# Design review: a minibinder against the ribonuclease P protein component

The target is the ribonuclease P protein component from Bacteria candidate phyla.

Target sequence: MAKPVVDPLDSVMRRGRRVHRPGFSVYWLPLTVPLAPRIVVGQKVDKRATVRNLIRRRIRSVLSQAHLRGVGLVVVGRKPILELTFQQLKADLGRILQQIK

Starting binder sequence: MSLIDKLFEVAEEQLEAFVRRAEKTFSKKRAQELVEDARDDAYFMIVDAQEEAERNGESDEEAVRKFRKKIREHLARMIEEAKAEQ

A model of the two together, with the target as the first chain:
């Protein structure tokens, strides 16, 4: 089955605001249509799927606590995220999400 | 046209070719898994290329040229690694 030509999350990255940190990048765009956040942790971060899934779960946990509304969101994990504890990740990403509110 | 738009156009081109190769080479389920991984990696590489261009003061043309080479090589490697697992 062919995938859609246009992914709605592409517009968040192409038109949205962005904040880069060593451990992750955040893209966001005000939207009136609900769109589930996208969490991107590619193989270039870590080849082991178990590690990538742990990072995704940690990011998702922080996003769920932020209670964001009316925004499209993409969080891209970067390799230095492996050096962060969950508390460091929560503090760093949470600070950015607070600015989006 | 912005740099990020140009990078997305290259990524779409490369991912479309990747989808065709994956569907031709692997089962439907395996091809879908690889395409999802490739899309995530492409997003990662777009962010990386954008930051590198800003850090180094690269022209859009230079950034796009480097990105096209990197993503083409990466996607080709993904295919070869997946074939070795069959």
């Amino acid at each position: 089955m062919a995938k859609p030509v246009v992914d709605p999350l592409d517009s968040v990255m192409r038109r949205g605001r962005r904040v880069h940190r060593p451990g992750f990048s955040v893209y966001w765009l005000p939207l009136t249509v609900p769109l589930a956040p996208r969490i991107v942790v590619g193989q270039k971060v870590d080849k082991r799927a178990t590690v990538r899934n742990l990072i995704r779960r940690r990011i998702r946990s922080v996003l769920s606590q932020a209670h964001l509304r009316g925004v499209g969101l993409v969080v891209v994990g970067r390799k230095p995220i492996l050096e962060l504890t969950f508390q460091q990740l929560k503090a760093d990403l949470g600070r950015i999400l607070q600015q989006i509110k | 046209m912005s740099l990020i738009d140009k990078l997305f156009e290259v990524a779409e081109e490369q991912l479309e070719a990747f989808v065709r190769r994956a569907e031709k080479t692997f089962s439907k389920k395996r091809a879908q898994e690889l395409v999802e991984d490739a899309r995530d990696d492409a997003y990662f590489m777009i962010v990386d290329a954008q930051e590198e261009a800003e850090r180094n003061g690269e022209s859009d043309e230079e950034a796009v040229r480097k990105f096209r080479k990197k993503i083409r090589e990466h996607l080709a490697r993904m295919i070869e690694e997946a074939k070795a697992e069959q």

All structures and binding outcomes here are computed predictions, with no affinity measurements behind them.

## Trial 1: Q14->D, D40->L, Y43->K, N56->K

With Q14->D, D40->L, Y43->K and N56->K, the modelled interaction gets weaker, so the starting binder remains the working design. Binder Y43 hydrogen-bonds to target D10 and rests against target M13 and V40. Lysine trades these contacts for salt bridges to target D7 and D10 and contact with L9. Leucine at binder position 40 gives up the salt bridge to target R56, and the binder shifts. Positions 14 and 56 make no steady contact, but no single mutation can be blamed.

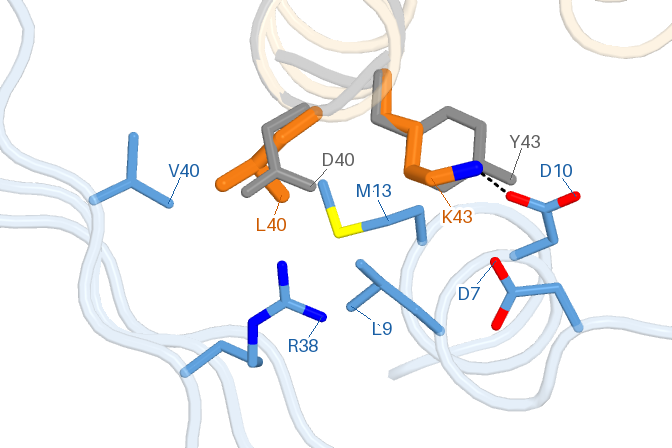
Y43->K and D40->L near target D7, D10, M13 and V40, with the old binder overlaid on the new pose, old side chains gray, new ones orange and target residues blue. These views use one predicted model apiece and draw its polar contacts as dashes; only those that persist from model to model count as bonds in the text.

## Trial 2: F8->L

F8->L is predicted to diminish binding. F8, on the binder's first helix, lies across D10, M13 and R14 of a target helix. Leucine reaches only R14, and binder D5 loses its salt bridge to target R15. The smaller side chain probably covers too little of this patch.

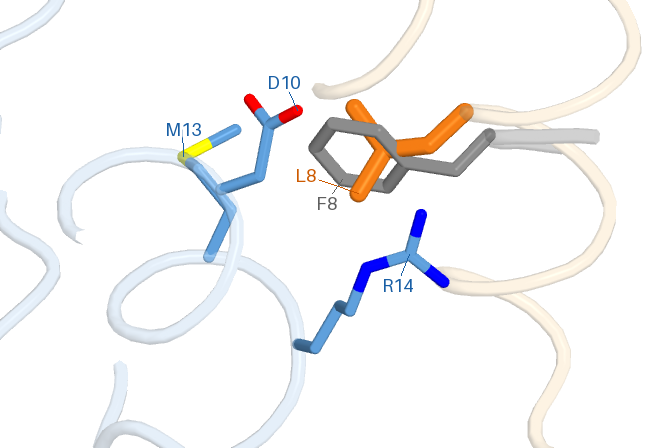
F8->L beside target D10, M13 and R14.

## Trial 3: V19->Q, R39->S, D40->V, Y43->R

Together, V19->Q, R39->S, D40->V and Y43->R are predicted to be deleterious. Binder R43 pairs with target D7 and D10, but lacks the tyrosine's packing and sits near the like-charged target R38. Binder position 40 loses its contacts, and the pose moves. Serine at 39 removes a positive charge near target K3, but any relief is outweighed. As in trial 1, new salt bridges seem not to repay the losses at 40 and 43.

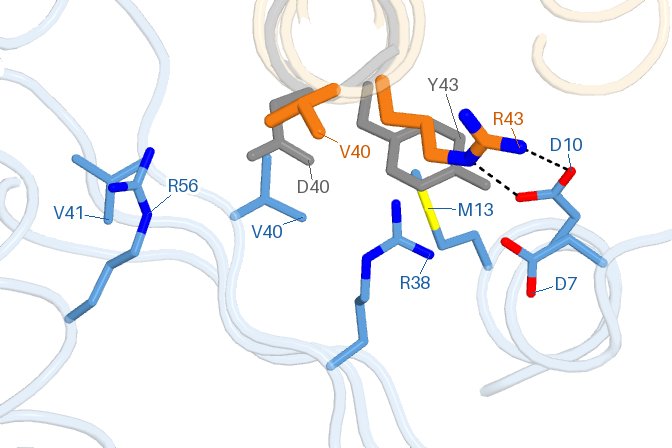
Y43->R and D40->V among target D7, D10, R38, V40 and R56.

## Trial 4: F8->T

F8->T makes the modelled interaction much weaker. The binder can no longer be placed reliably, so its contacts are unknown. Small, polar threonine is presumably a poor substitute for a ring covering target M13 and the aliphatic part of R14.

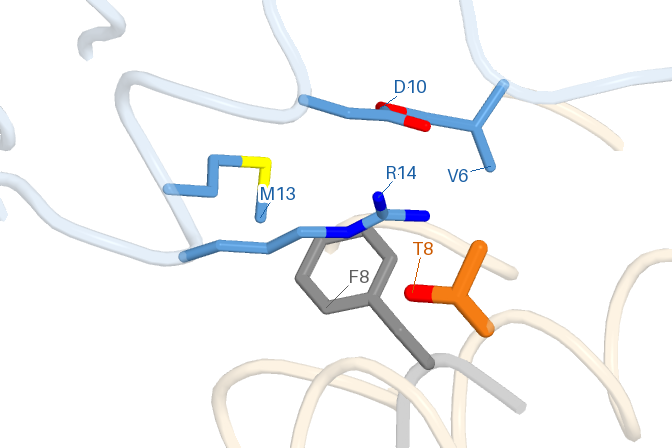
F8->T with target V6, D10, M13 and R14.

## Trial 5: F8->I

F8->I is predicted to be strongly deleterious. No dependable binding arrangement emerges, so hydrophobicity alone seems insufficient against target D10, M13 and R14. Isoleucine and threonine both branch at the beta carbon, which may fit this helical site less well than leucine's shape.

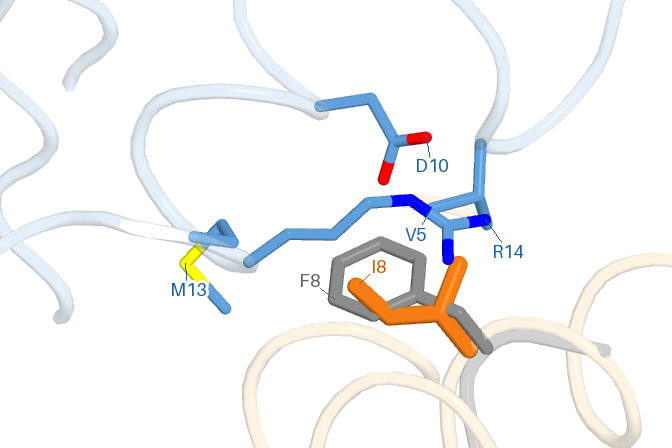
F8->I with target V5, D10, M13 and R14.

## Trial 6: Q50->K

The mutation Q50->K is predicted to diminish binding. Q50, on the binder's second helix, leans on target R18 and hydrogen-bonds to target Y27. Lysine keeps neither contact and brings a positive charge close to R18, so repulsion probably adds to the cost of losing the amide.

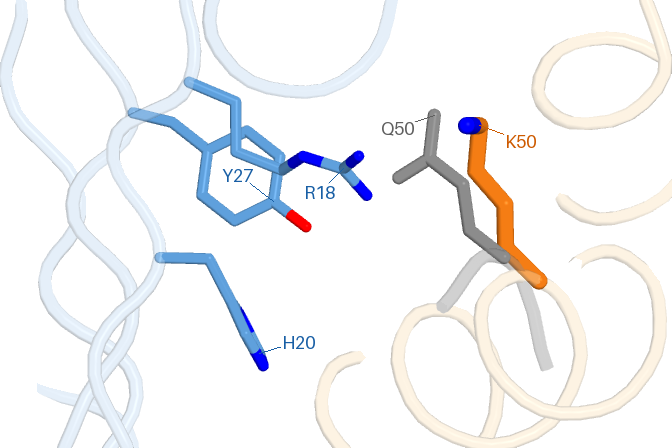
Q50->K near target R18, H20 and Y27.

## Trial 7: L15->I, Y43->V, V47->R, D48->E

Combining L15->I, Y43->V, V47->R and D48->E is predicted to diminish binding sharply. The binder's placement becomes uncertain. Valine at 43 cannot hydrogen-bond to target D10, and arginine puts a long, charged side chain where binder V47 nestles against target Y27 and V76. Either is a plausible cause, though neither is tested alone.

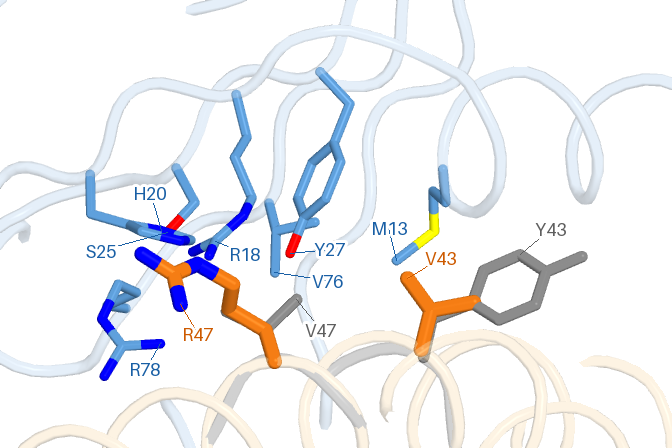
V47->R and Y43->V, overlaid on the earlier pose, near target M13, Y27 and V76.

## Trial 8: D5->E, E23->N, D40->W, E51->M

Under D5->E, E23->N, D40->W and E51->M, the modelled interaction gets far weaker. There is no trustworthy pose to interpret. The set removes the acids that pair with target R56 and R78, and tryptophan may crowd target V40, but these explanations are tentative.

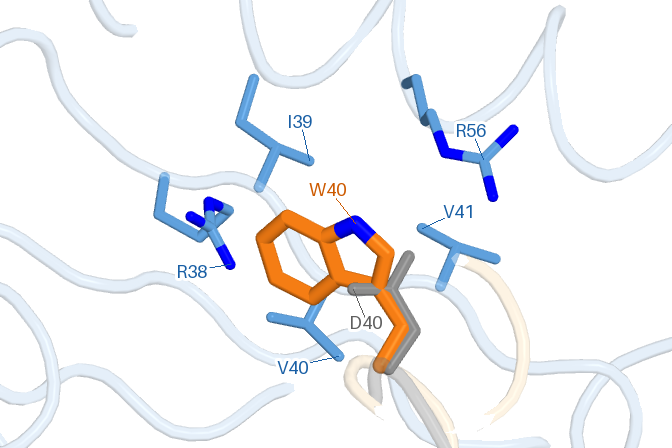
D40->W, overlaid on the earlier pose, near target R38, V40 and R56.

## Trial 9: F44->I

F44->I is predicted to boost binding greatly, and it enters the working design. On the second helix, phenylalanine touches K44 and V45 of a target loop. Isoleucine keeps target K44 and instead of V45 meets G42 and the strand residue V76. Its compact, branched shape probably fits better between loop and strand. Binder I4 also gains contact with target M13, and binder E51 with target R78, although binder D40 loses its salt bridge to target R56.

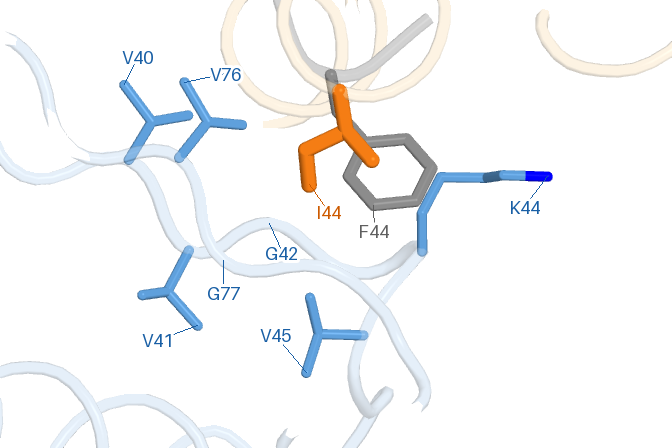
F44->I among target G42, K44, V45 and V76.

## Trial 10: F8->M

F8->M weakens the modelled interaction. Methionine touches target D10, M13 and R14, just as phenylalanine does, so the local contacts do not explain the result. A flat, rigid ring may simply pack better here than a flexible chain.

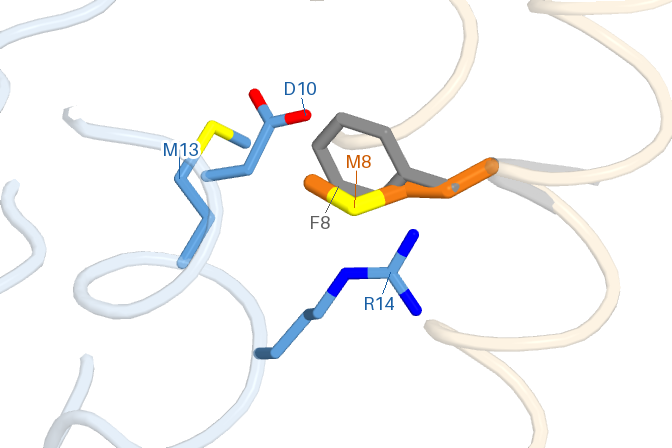
F8->M beside target D10, M13 and R14.

## Trial 11: T25->N, D48->E, A49->G, L75->F

The set T25->N, D48->E, A49->G and L75->F is predicted to be neutral and is not kept. Only position 48 touches the target, and its longer acid switches salt-bridge partner from target R78 to K44. Binder D37 and D40 gain salt bridges to target R52 and R56, while binder E51 stops packing against target R78. These changes bring no net advantage.

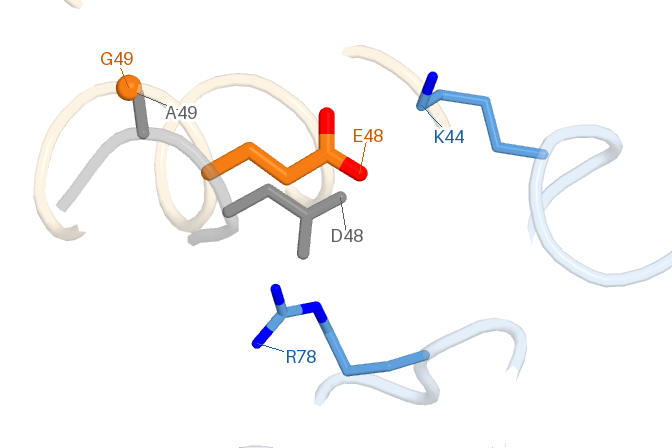
D48->E and A49->G with target K44 and R78.

## Trial 12: F8->K, D41->S, Q50->R, E51->N

F8->K, D41->S, Q50->R and E51->N are together predicted to be highly deleterious. No reliable complex is obtained. The set removes the F8 ring and two acids: binder D41, which hydrogen-bonds to the backbone of target Q43 and K44, and binder E51, which pairs with target R78. It also adds positive charges facing target R14 and R18, so several penalties probably combine.

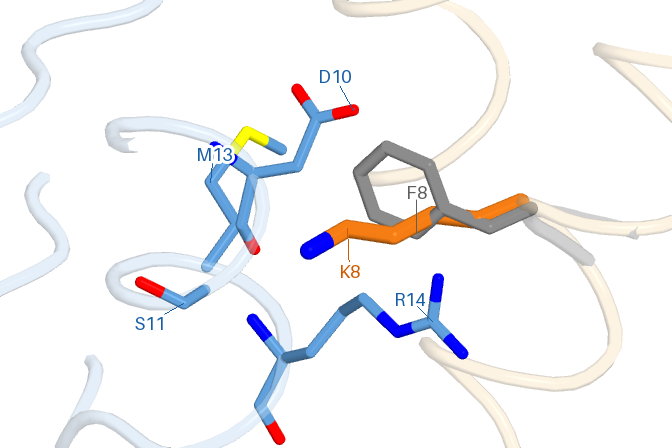
F8->K, overlaid on the earlier pose, near target D10, M13 and R14.

## Trial 13: I44->T

I44->T is predicted to diminish binding. Threonine only grazes target G42, K44 and V76, where isoleucine packs. Both are beta-branched, which suggests that the site needs nonpolar bulk as well as branching.

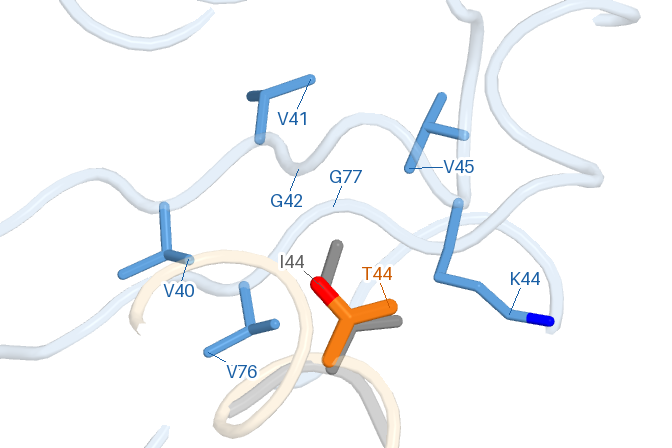
I44->T among target V40, G42, K44 and V76.

## Trial 14: K24->R, M45->S, D48->E, E51->I

With K24->R, M45->S, D48->E and E51->I, the modelled interaction gets stronger, and all four join the working design. Binder I51 still lies against target H20 and R78, without glutamate's salt bridge. Binder E48 pairs with target K44, which the shortened S45 now only brushes, and binder R24 makes no steady contact. Nonpolar packing at 51 may be the gain, since D48->E also appears in the neutral trial 11, but no variant isolates it.

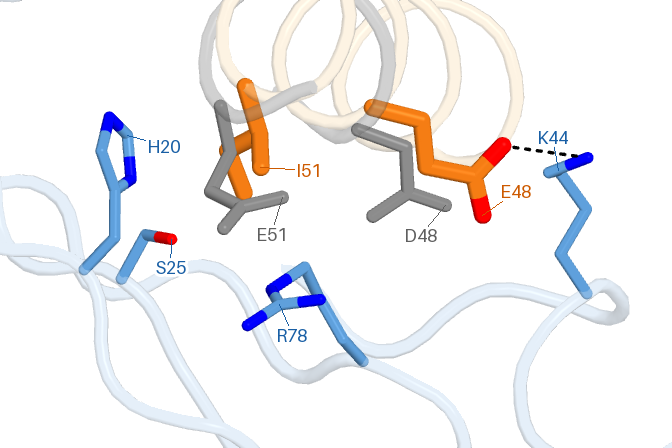
E51->I and D48->E near target H20, K44 and R78.

## Trial 15: V47->F

V47->F is predicted to be strongly deleterious. The ring retains target Y27 and V76 and reaches M13, but binder I4, I44 and Q50 lose their packing against target M13, G42 and R18, respectively. The extra bulk probably pushes neighboring contacts apart.

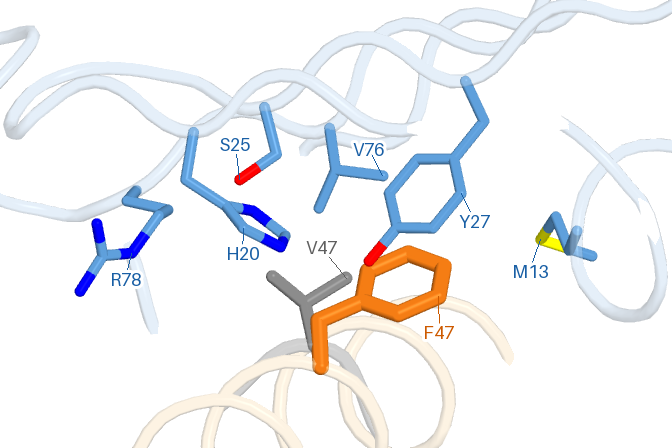
V47->F among target M13, Y27 and V76.

## Trial 16: E12->Q, E36->I, I44->F, E81->D

E12->Q, E36->I, I44->F and E81->D weaken the modelled interaction and are not kept. Binder F44 returns to target K44 and V45, leaving G42 and V76, and binder D41 loses its hydrogen bond to the backbone of target K44. Trial 9 makes this reversal a likely contributor. However, binder Q12 also loses contact with target V5, and the shorter binder D81 no longer pairs with target K47.

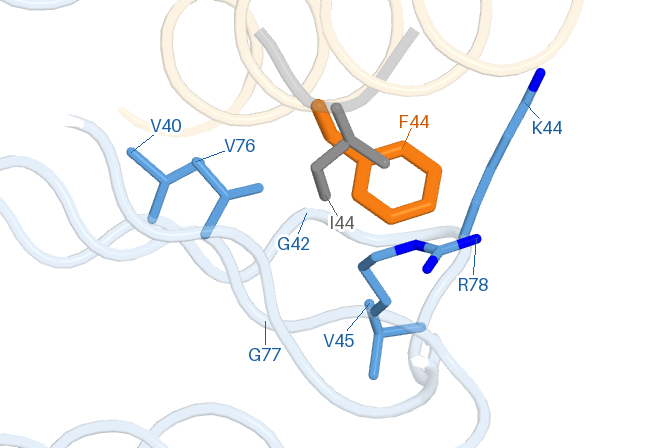
I44->F among target G42, K44, V45 and V76.

## The resulting design

The best design comes from trial 14 and carries K24->R, F44->I, M45->S, D48->E and E51->I. Its interface is confidently modelled, and its predicted interaction is much stronger than the starting binder's.

Final sequence: MSLIDKLFEVAEEQLEAFVRRAERTFSKKRAQELVEDARDDAYISIVEAQIEAERNGESDEEAVRKFRKKIREHLARMIEEAKAEQ

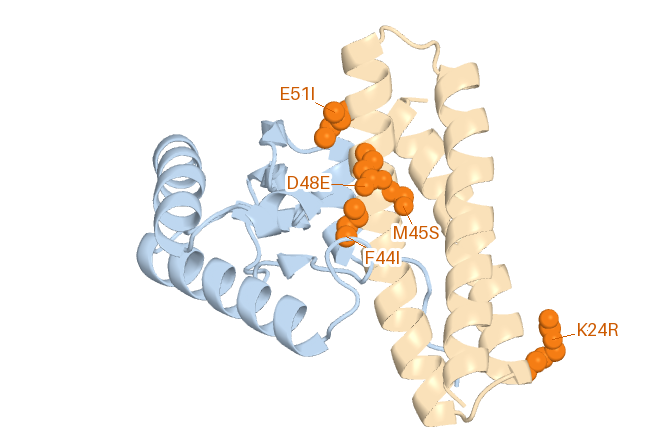
The whole final complex, with the target pale blue, the binder pale orange and side chains that differ from the start as orange spheres.

## What this target wants from a binder

The predictions favor closely sized nonpolar side chains at three binder positions. Phenylalanine at 8 covers target D10, M13 and R14 and outperforms every replacement tried. Isoleucine at 44 fits against target G42, K44 and V76 better than phenylalanine or threonine. Small valine at 47 suits target Y27 and V76.

Around these, the predictions favor neutral glutamine at 50, hydrogen-bonded to target Y27. Evidence from combined mutations, which is less direct, supports tyrosine at 43 against target D10, M13 and V40, aspartate at 41 on the target loop's backbone, glutamate at 48 beside target K44, and isoleucine at 51 against target H20 and R78. Binder acids D5, E54 and E81 complement target R14, R18 and K47.

The predictions disfavor beta-branched residues at 8, aromatic rings at 44 or 47, and added positive charge facing the target's arginines.